Q: The target is an archaeal HAD-IIB family hydrolase, with this sequence: MPEIKIIAFDYDRVLTDQNLKFDERLIHYFKFMKTLGIFFGINTGRRWNYISHMQQLVDFIIYENGYFLYYKEKIPLYNSFDEKIAYQIKNKIRENDLNCVEGEMAVSCPIVYMDILSNIFNDDNTKLIPNVDRIFILPKRIDKGNAINELLKILNIKNDNLCVVGDGENDIDMFRVAGFPASLANSVKELKNISKFVSNRSYSDGTIDILEKLKNLNFKY

The starting minibinder is: VLEIFKSLLESEEDNIEILIEKLETAVFYLKSRLGGKKLSKETKKEMKELFKQYKKFKKDYLNNDDPDFDDFKKKFKKIVKEFKKFYEKVQ

Modelled complex:
Amino acid sequence: MPEIKIIAFDYDRVLTDQNLKFDERLIHYFKFMKTLGIFFGINTGRRWNYISHMQQLVDFIIYENGYFLYYKEKIPLYNSFDEKIAYQIKNKIRENDLNCVEGEMAVSCPIVYMDILSNIFNDDNTKLIPNVDRIFILPKRIDKGNAINELLKILNIKNDNLCVVGDGENDIDMFRVAGFPASLANSVKELKNISKFVSNRSYSDGTIDILEKLKNLNFKY
Amino acid sequence: VLEIFKSLLESEEDNIEILIEKLETAVFYLKSRLGGKKLSKETKKEMKELFKQYKKFKKDYLNNDDPDFDDFKKKFKKIVKEFKKFYEKVQ
């Protein structure tokens, strides 16, 4: 039975309540997992300034949908080709006068731009990933799955030892590489369909339910 | 549209990035409703200046590593009121 050695959580609506506030009940579970030597952290589409308040509570943070890993230090996970595509994405957003948020590398736009963005970004080097009320424009190689795989290499941990918890379309890639993908009542159907466990509770309540399930399994499946 | 801006003025949200994201959506709906209207030269100039202020506002706060939330909220409410007033004028 594979042992869970590392857990990656999405942040919004996974470690937070419906109002996007971090659920402090999770600190109890983080402390418990630390006593077992289980690594855990965040894999988010958000910018560093949004998520950096969590850095003292977790072992790692993947942010901007896999452009960066913070593990002891900031580690860019993109190569020069990805960077070229990211620059081209930002240029097209600016040239079309679109009202979007630019992080250090990532671009997110209101979901209402989906049709406009589909016309602008229809080549093989980019992808459009919706998530609730946002849409991300990313180079093909940048995703949460590739990012967590890079972390697993650094830690010398197998994919079978990885549990992931997520709710949105931008989580599908990390679900596909994990041995134990788990989803919430508020997760999109696509995630639920490939999960080993689906909580019937939403948001941080669902994440707590998942962690209680894993605790009862002694973090083995 | 007006209800969306009214809701932003009354929001108890305390996260800058979330408030900016909500404002982006509101501005999109405003632009969509104005896209089929013929606006005077003076009104187009006023709109251009408002969008310039809005873009600078977003850039200033998204690039700020340690923003003062009270200062942000005051300026956020000001820009939201200006959009609301502009939209009411051109209805």
């Amino acid at each position: 039975m594979p042992e869970i050695k590392i857990i990656a959580f999405d942040y919004d609506r996974v470690l937070t309540d419906q109002n996007l506030k971090f659920d402090e009940r999770l600190i109890h579970y983080f402390k418990f997992m630390k006593t077992l030597g289980i690594f855990f952290g965040i894999n988010t589409g958000r910018r560093w300034n949004y998520i950096s308040h969590m850095q003292q509570l977790v072992d790692f943070i993947i942010y901007e949908n896999g452009y960066f890993l913070y593990y002891k230090e900031k580690i860019p996970l993109y190569n020069s080709f990805d960077e070229k595509i990211a620059y081209q994405i930002k240029n097209k957003i600016r040239e079309n006068d679109l009202n979007c948020v630019e992080g250090e590398m990532a671009v997110s736009c209101p979901i209402v731009y989906m049709d406009i963005l589909s016309n602008i970004f229809n080549d093989d080097n980019t992808k459009l990933i919706p998530n609730v009320d946002r849409i991300f424009i990313l180079p093909k190689r940048i995703d949460k799955g590739n990012a967590i795989n890079e972390l697993l290499k650094i830690l010398n941990i197998k994919n079978d030892n990885l549990c992931v918890v997520g709710d949105g379309e931008n989580d599908i890639d990390m679900f596909r590489v994990a041995g134990f993908p788990a989803s919430l009542a508020n997760s999109v159907k696509e995630l639920k369909n490939i999960s080993k466990f689906v909580s019937n509770r939403s948001y941080s309540d669902g994440t707590i339910d998942i962690l209680e399930k894993l605790k009862n399994l002694n973090f083995k499946y | 549209v007006l209800e969306i801006f009214k809701s932003l003025l009354e929001s108890e949200e305390d996260n800058i990035e979330i408030l900016i994201e909500k404002l982006e959506t509101a501005v999109f709906y405003l632009k969509s409703r104005l896209g089929g209207k013929k606006l005077s030269k003076e009104t187009k100039k006023e709109m251009k200046e408002l969008f310039k202020q809005y873009k600078k506002f977003k850039k200033d706060y998204l690039n700020n590593d340690d923003p003062d939330f009270d200062d942000f909220k005051k300026k956020f409410k000001k820009i939201v009121k200006e959009f609301k007033k502009f939209y009411e004028k051109v209805q």

A: All structures and outcomes here come from computation, so "enhance" and "reduce" describe predicted interfaces, not measured affinities.

Q: What does I18Y+E21A do to the starting binder?

A: It is expected to reduce affinity. These mutations add an aromatic ring and remove a negative charge in helix 2. Neither design has a reliably placed interface, so contacts cannot explain the decline. The starting sequence remains the template.

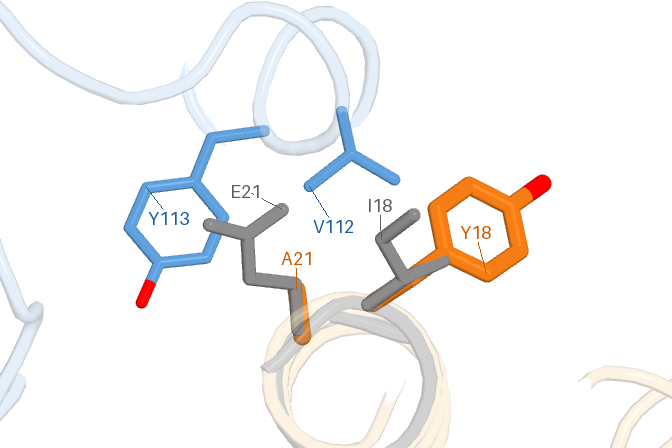
I18Y+E21A near target V112 and Y113, with the old binder overlaid on the new pose, old side chains gray, new ones orange and target residues blue. Only one of the repeated predictions is pictured each time, with dashes for its possible hydrogen bonds; the discussion ignores those that don't recur across predictions.

Q: What about N15Y+F28V+Y29F?

A: Predicted affinity is essentially unchanged. A loop gains a ring, while helix 2 loses a ring and a hydroxyl. The binder's placement stays uncertain, and the mutations are dropped.

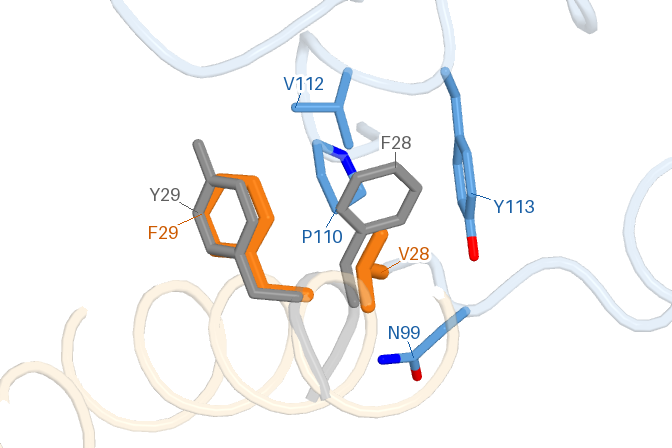
F28V+Y29F with target N99, P110, V112 and Y113.

Q: How does E21A+Y29Q+K55M fare?

A: This variant is expected to reduce affinity and is set aside. It removes charges from helices 2 and 3 and replaces a ring with an amide. E21A has now appeared in two weaker variants, but never alone or in a trustworthy pose.

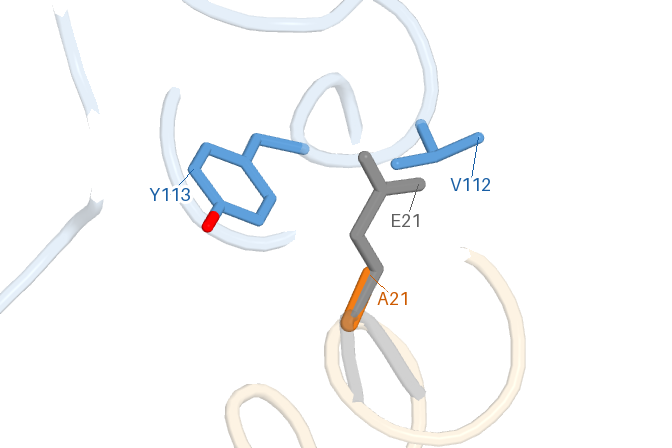
E21A near target V112 and Y113, with the old binder overlaid on the new pose.

Q: And E17L+Y29F?

A: The pair is expected to reduce affinity, so the template stands. Both mutations make helix 2 more hydrophobic, but the docking is too uncertain to show why that fails to help.

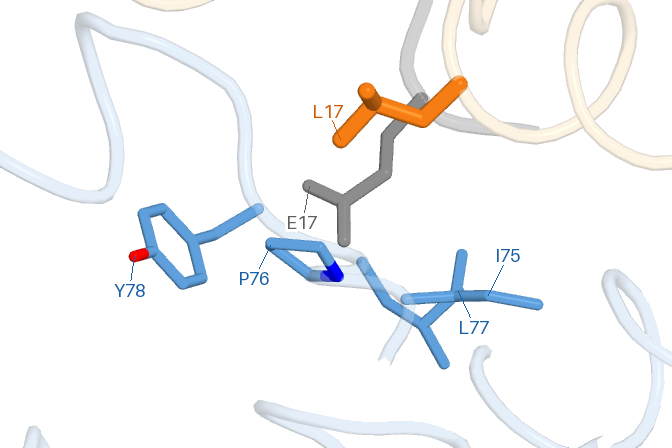
E17L near target I75, P76, L77 and Y78, with the old binder overlaid on the new pose.

Q: What happens with E17D?

A: It is expected to enhance affinity, and the variant becomes the template. A credible pose now emerges, in which binder D17 forms a salt bridge with target R47 and packs against both R47 and Y50. Aspartate keeps glutamate's charge on a chain one carbon shorter, which may suit the distance to that arginine.

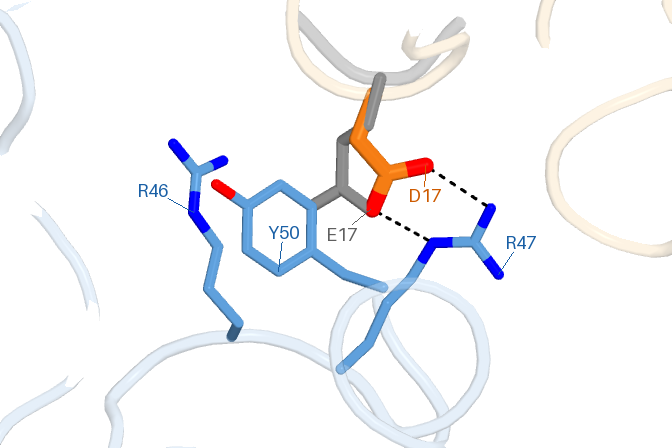
E17D with target R46, R47 and Y50.

Q: What follows from E24M+T25S?

A: These mutations are expected to reduce affinity and are not kept. In the template, binder E24 packs against target N99 and C100, hydrogen-bonds with N99 and the V101 backbone, and pairs with R134, while binder T25 grazes target P110. The variant has no dependable pose. Methionine cannot replace those polar side-chain interactions, though T25S may also contribute.

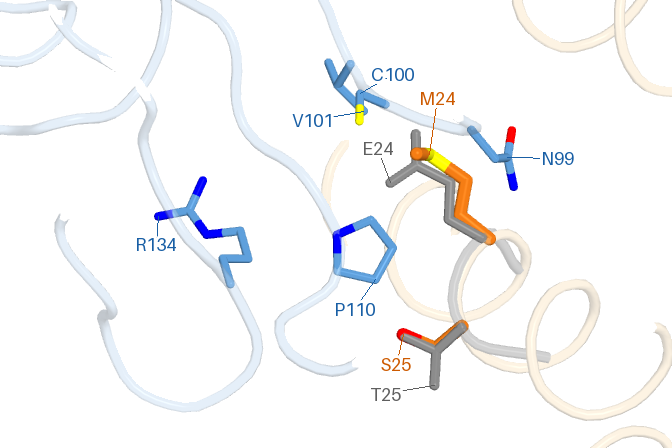
E24M+T25S with target N99, C100, V101, P110 and R134.

Q: And E24D+D65P?

A: Together they are expected to enhance affinity greatly, and both enter the template. Binder D24 keeps only the packing against target N99. Binder position 65, in a loop, goes from brushing target N49 to forming a backbone hydrogen bond with it, and binder L62 gains packing against target R47. Better seating of this loop may outweigh the lost E24 contacts, but neither mutation is isolated.

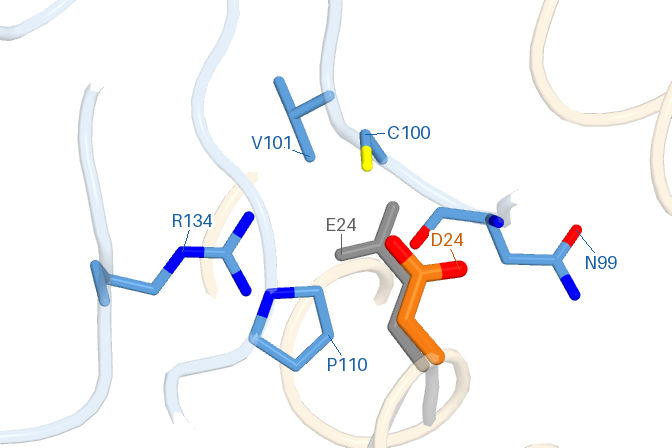
E24D with target N99, C100, V101, P110 and R134.

Q: What is the effect of E21K+K31N+Y54M?

A: The combination is expected to reduce affinity sharply and is discarded. Binder E21 forms salt bridges with target R46 and R134 in the template, Y54 packs against target N99, and K31 lightly touches target D97 and N99. After mutation, the pose becomes unreliable. Putting lysine beside two arginines is a plausible cause, although the other mutations could share responsibility.

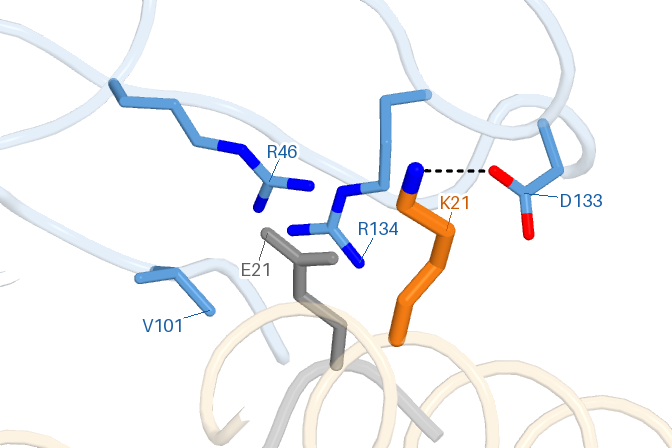
E21K with target R46, V101, D133 and R134.

Q: How about K6Q+V27L+N63K?

A: This set is expected to enhance affinity and is carried forward. Binder positions 6 and 63 make no consistent target contact before or after, and L27 skims target N99 just as valine does. Binder F51 gains packing against N99. That suggests a subtle adjustment of the helices, without showing which mutation matters.

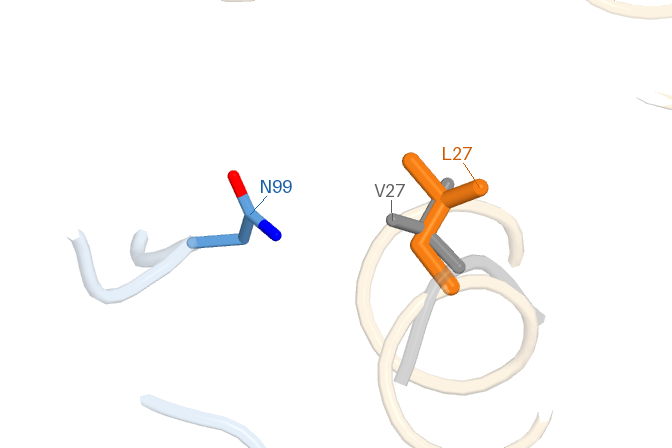
V27L with target N99.

Q: What does E13D+F28Y+P65A do?

A: Affinity is expected to stay about level, so the template is retained. Shortening binder E13 loses its salt bridge with target K21. Binder Y28 packs against target V112 and Y113 as phenylalanine does, and A65 preserves the bond to target N49. Since that bond uses the binder's backbone, it need not depend on proline.

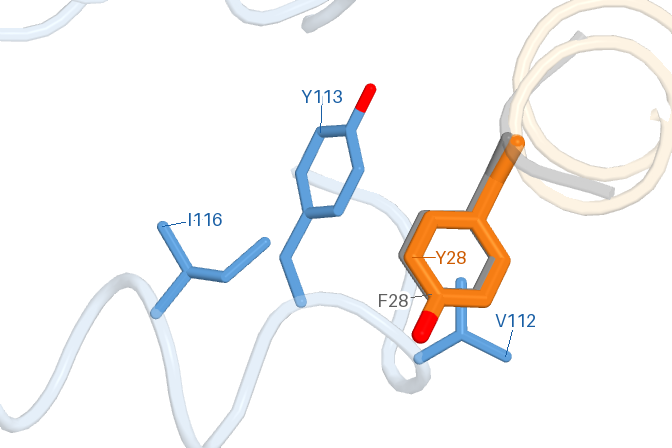
F28Y with target V112, Y113 and I116.

Q: And E13D+F28Y alone?

A: Again, predicted affinity hardly changes, and neither mutation is adopted. Binder D13 gives up the target K21 bridge for a glancing contact with target N19. Binder Y28 keeps the ring's packing, while F51 loses its packing against target N99. Comparison with the previous variant suggests that alanine and proline serve similarly at binder position 65.

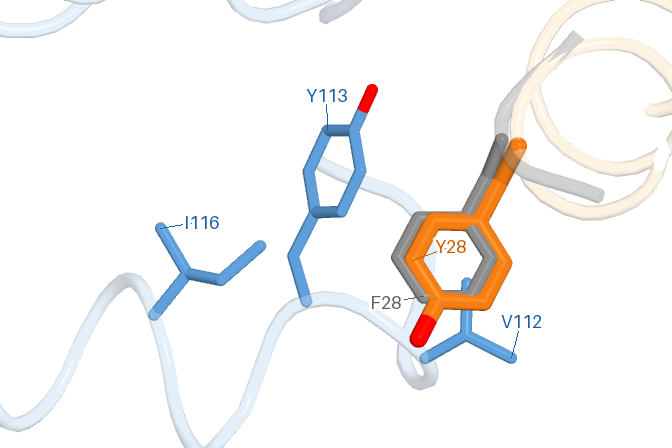
F28Y with target V112, Y113 and I116.

Q: What comes of F5L?

A: It is expected to leave affinity much the same and is not retained. Neither side chain at this helix 1 position has lasting contact with the target. Binder Y29 picks up packing against target V112, with no evident benefit.

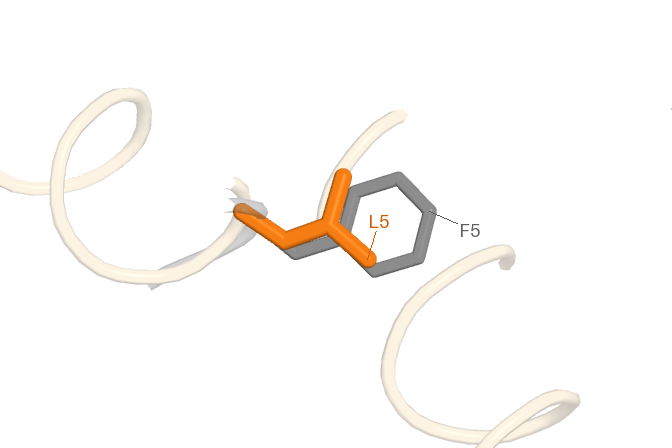
F5L, with no target residue close enough to draw.

Q: How does L2K+F83L compare?

A: The pair is expected to enhance affinity and joins the template. These positions, in helices 1 and 4, make no persistent target contacts in either design, and binder F51 loses its packing against target N99. The contacts do not explain the gain, which might arise within the binder's own fold.

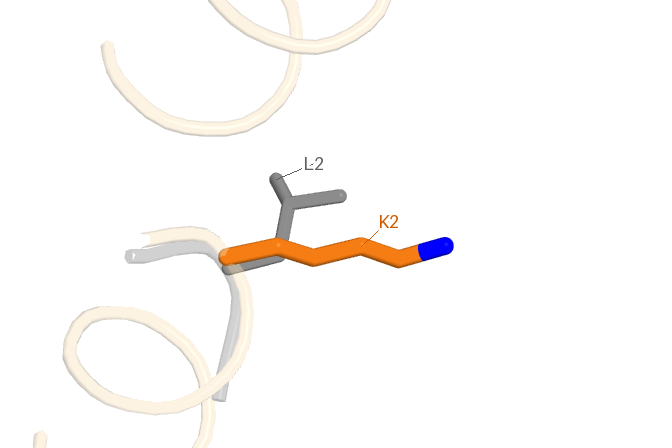
L2K, with no target residue close enough to draw.

Q: What about G36K+D66N?

A: No appreciable change in affinity is expected, and the template stays. Both mutations lie in binder loops. Position 36 remains without a regular target partner, and position 66 only brushes target N49 whether it is charged or neutral.

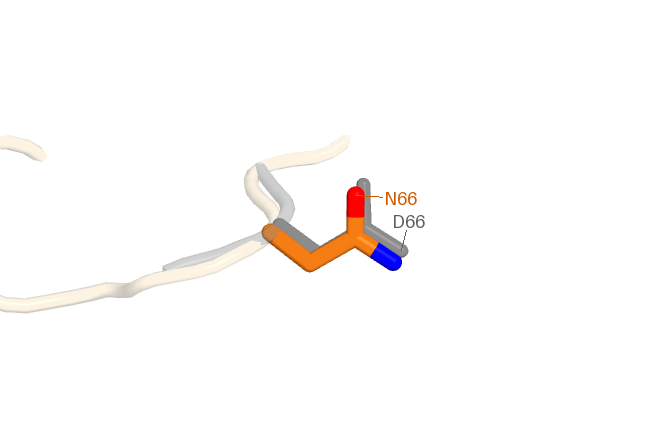
D66N, with no target residue close enough to draw.

Q: What does I18R+D24F bring?

A: Affinity is expected to remain similar, so neither mutation is kept. Binder R18 preserves isoleucine's packing against target L20 and Y50 and adds a hydrogen bond to Y50, but brings positive charge near target K21. Binder F24 extends its packing from target N99 to C100, V101 and P110.

Elsewhere, binder Y54 gains packing and a hydrogen bond with target N99, and K58 replaces K55 as the salt-bridge partner of target D97. Binder E13 loses its bridge to target K21, and D17 its packing against target Y50. The gains and losses may cancel.

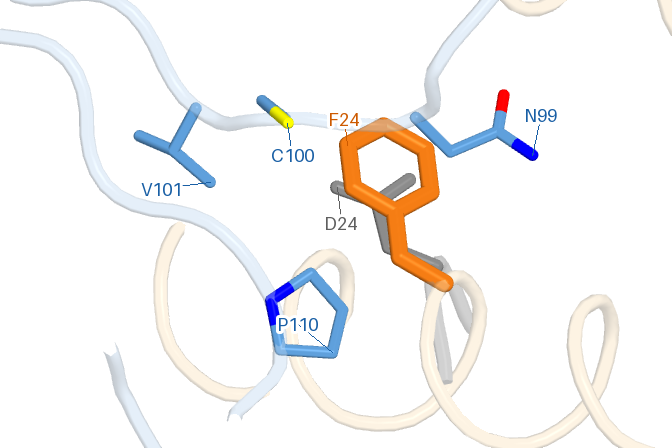
D24F with target N99, C100, V101 and P110.

Q: And L27N+N64Y?

A: This pair is expected to reduce affinity substantially and is dropped. The direct contacts look unchanged: binder position 27 still grazes target N99, and position 64 keeps its backbone bond to target N49. However, target R134 switches its salt bridge from binder E21 to D24. E21 also moves away from the like-charged target D133, D24 stops packing against target N99, and binder K55 gains packing and a hydrogen bond at target D97. Replacing leucine with a polar residue may unsettle helix 2, but N64Y cannot be ruled out.

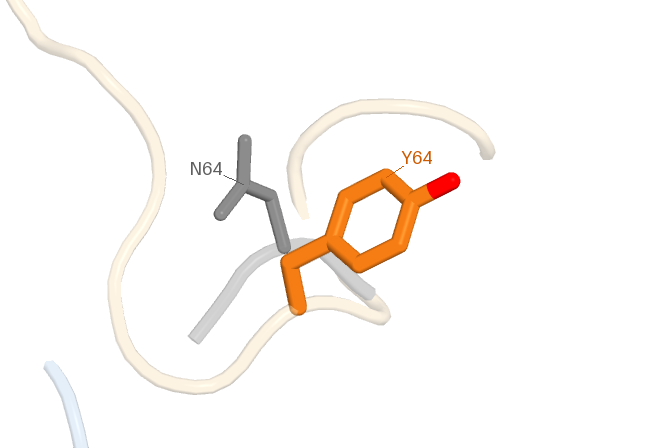
N64Y, with no target residue close enough to draw.

Q: What happens with L62D?

A: A large reduction in affinity is expected, and leucine stays. Binder L62, in helix 3, packs against target V101 and makes a backbone hydrogen bond to target R47. Aspartate trades both for a salt bridge with R47. Binder D17 also loses its packing against R47, and binder N64 and P65 lose their bonds to target N49. Leucine's hydrophobic contact probably positions the following loop in a way the new charge pair cannot.

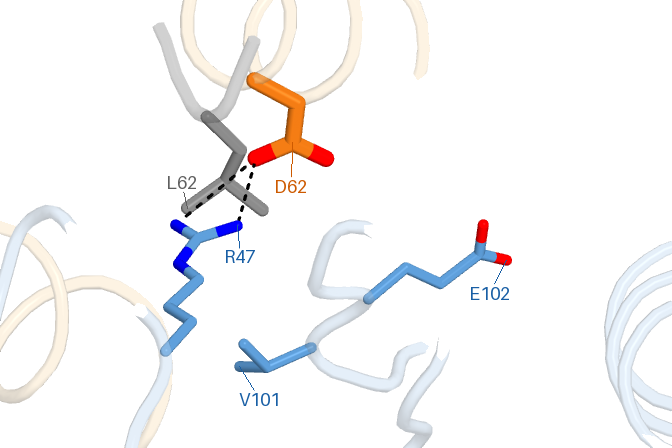
L62D with target R47, V101 and E102.

Q: What does K38N do?

A: Predicted affinity is about the same, and the mutation is not adopted. Neither lysine nor asparagine at this binder loop position engages the target consistently, which fits the lack of an effect.

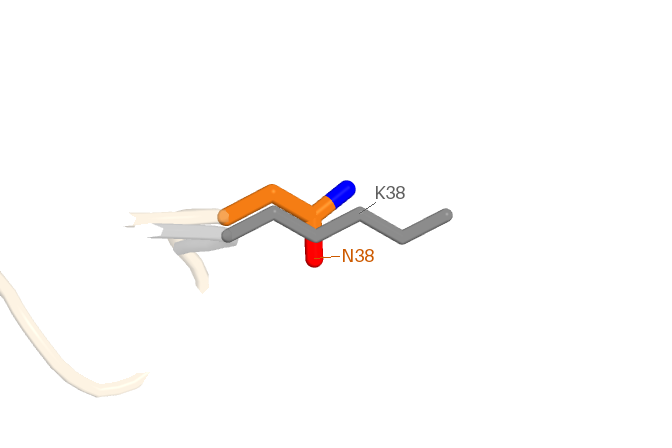
K38N, with no target residue close enough to draw.

Q: Which design comes out best overall?

A: The template carrying L2K+K6Q+E17D+E24D+V27L+N63K+D65P+F83L has a confidently modelled interface and is expected to bind far better than the starting design.

Its sequence is: VKEIFQSLLESEEDNIDILIEKLDTALFYLKSRLGGKKLSKETKKEMKELFKQYKKFKKDYLKNPDPDFDDFKKKFKKIVKELKKFYEKVQ

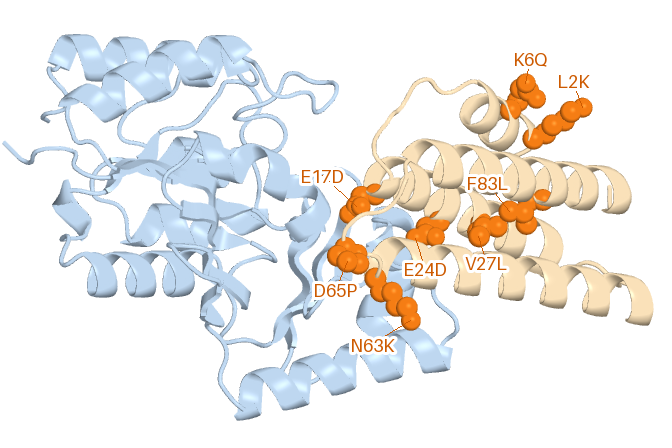
The whole final complex, with the target pale blue, the binder pale orange and side chains that differ from the start shown as orange spheres.

Q: What does this target want from a binder?

A: The predictions favor acidic side chains facing its basic loop residues. Binder D17 pairs with target R47, and binder E21 with target R46 and R134. Binder E13 and D14 meet target K21, although the E13 bridge appears dispensable. The charges reverse at target D97, which pairs with binder K31 and K55. Nearby, binder K55 hydrogen-bonds to target N99, and binder K58 to the target C100 backbone.

They also favor well-placed packing: binder I18 against target L20 and Y50, an aromatic ring at binder position 28 against target V112 and Y113, and binder L62 against target V101. Binder positions 64 and 65 reach target N49 through their backbone, so loop placement seems to matter. Binder position 24 sits against target N99 and takes aspartate or, alongside I18R, phenylalanine.

The clearest thing to avoid is aspartate at binder position 62, even though it makes a salt bridge. Lysine at 21, methionine at 24, asparagine at 27 and tyrosine at 64 also merit caution, though each appears only alongside other mutations. Extra contacts alone do not ensure higher predicted affinity when the surrounding ones are lost.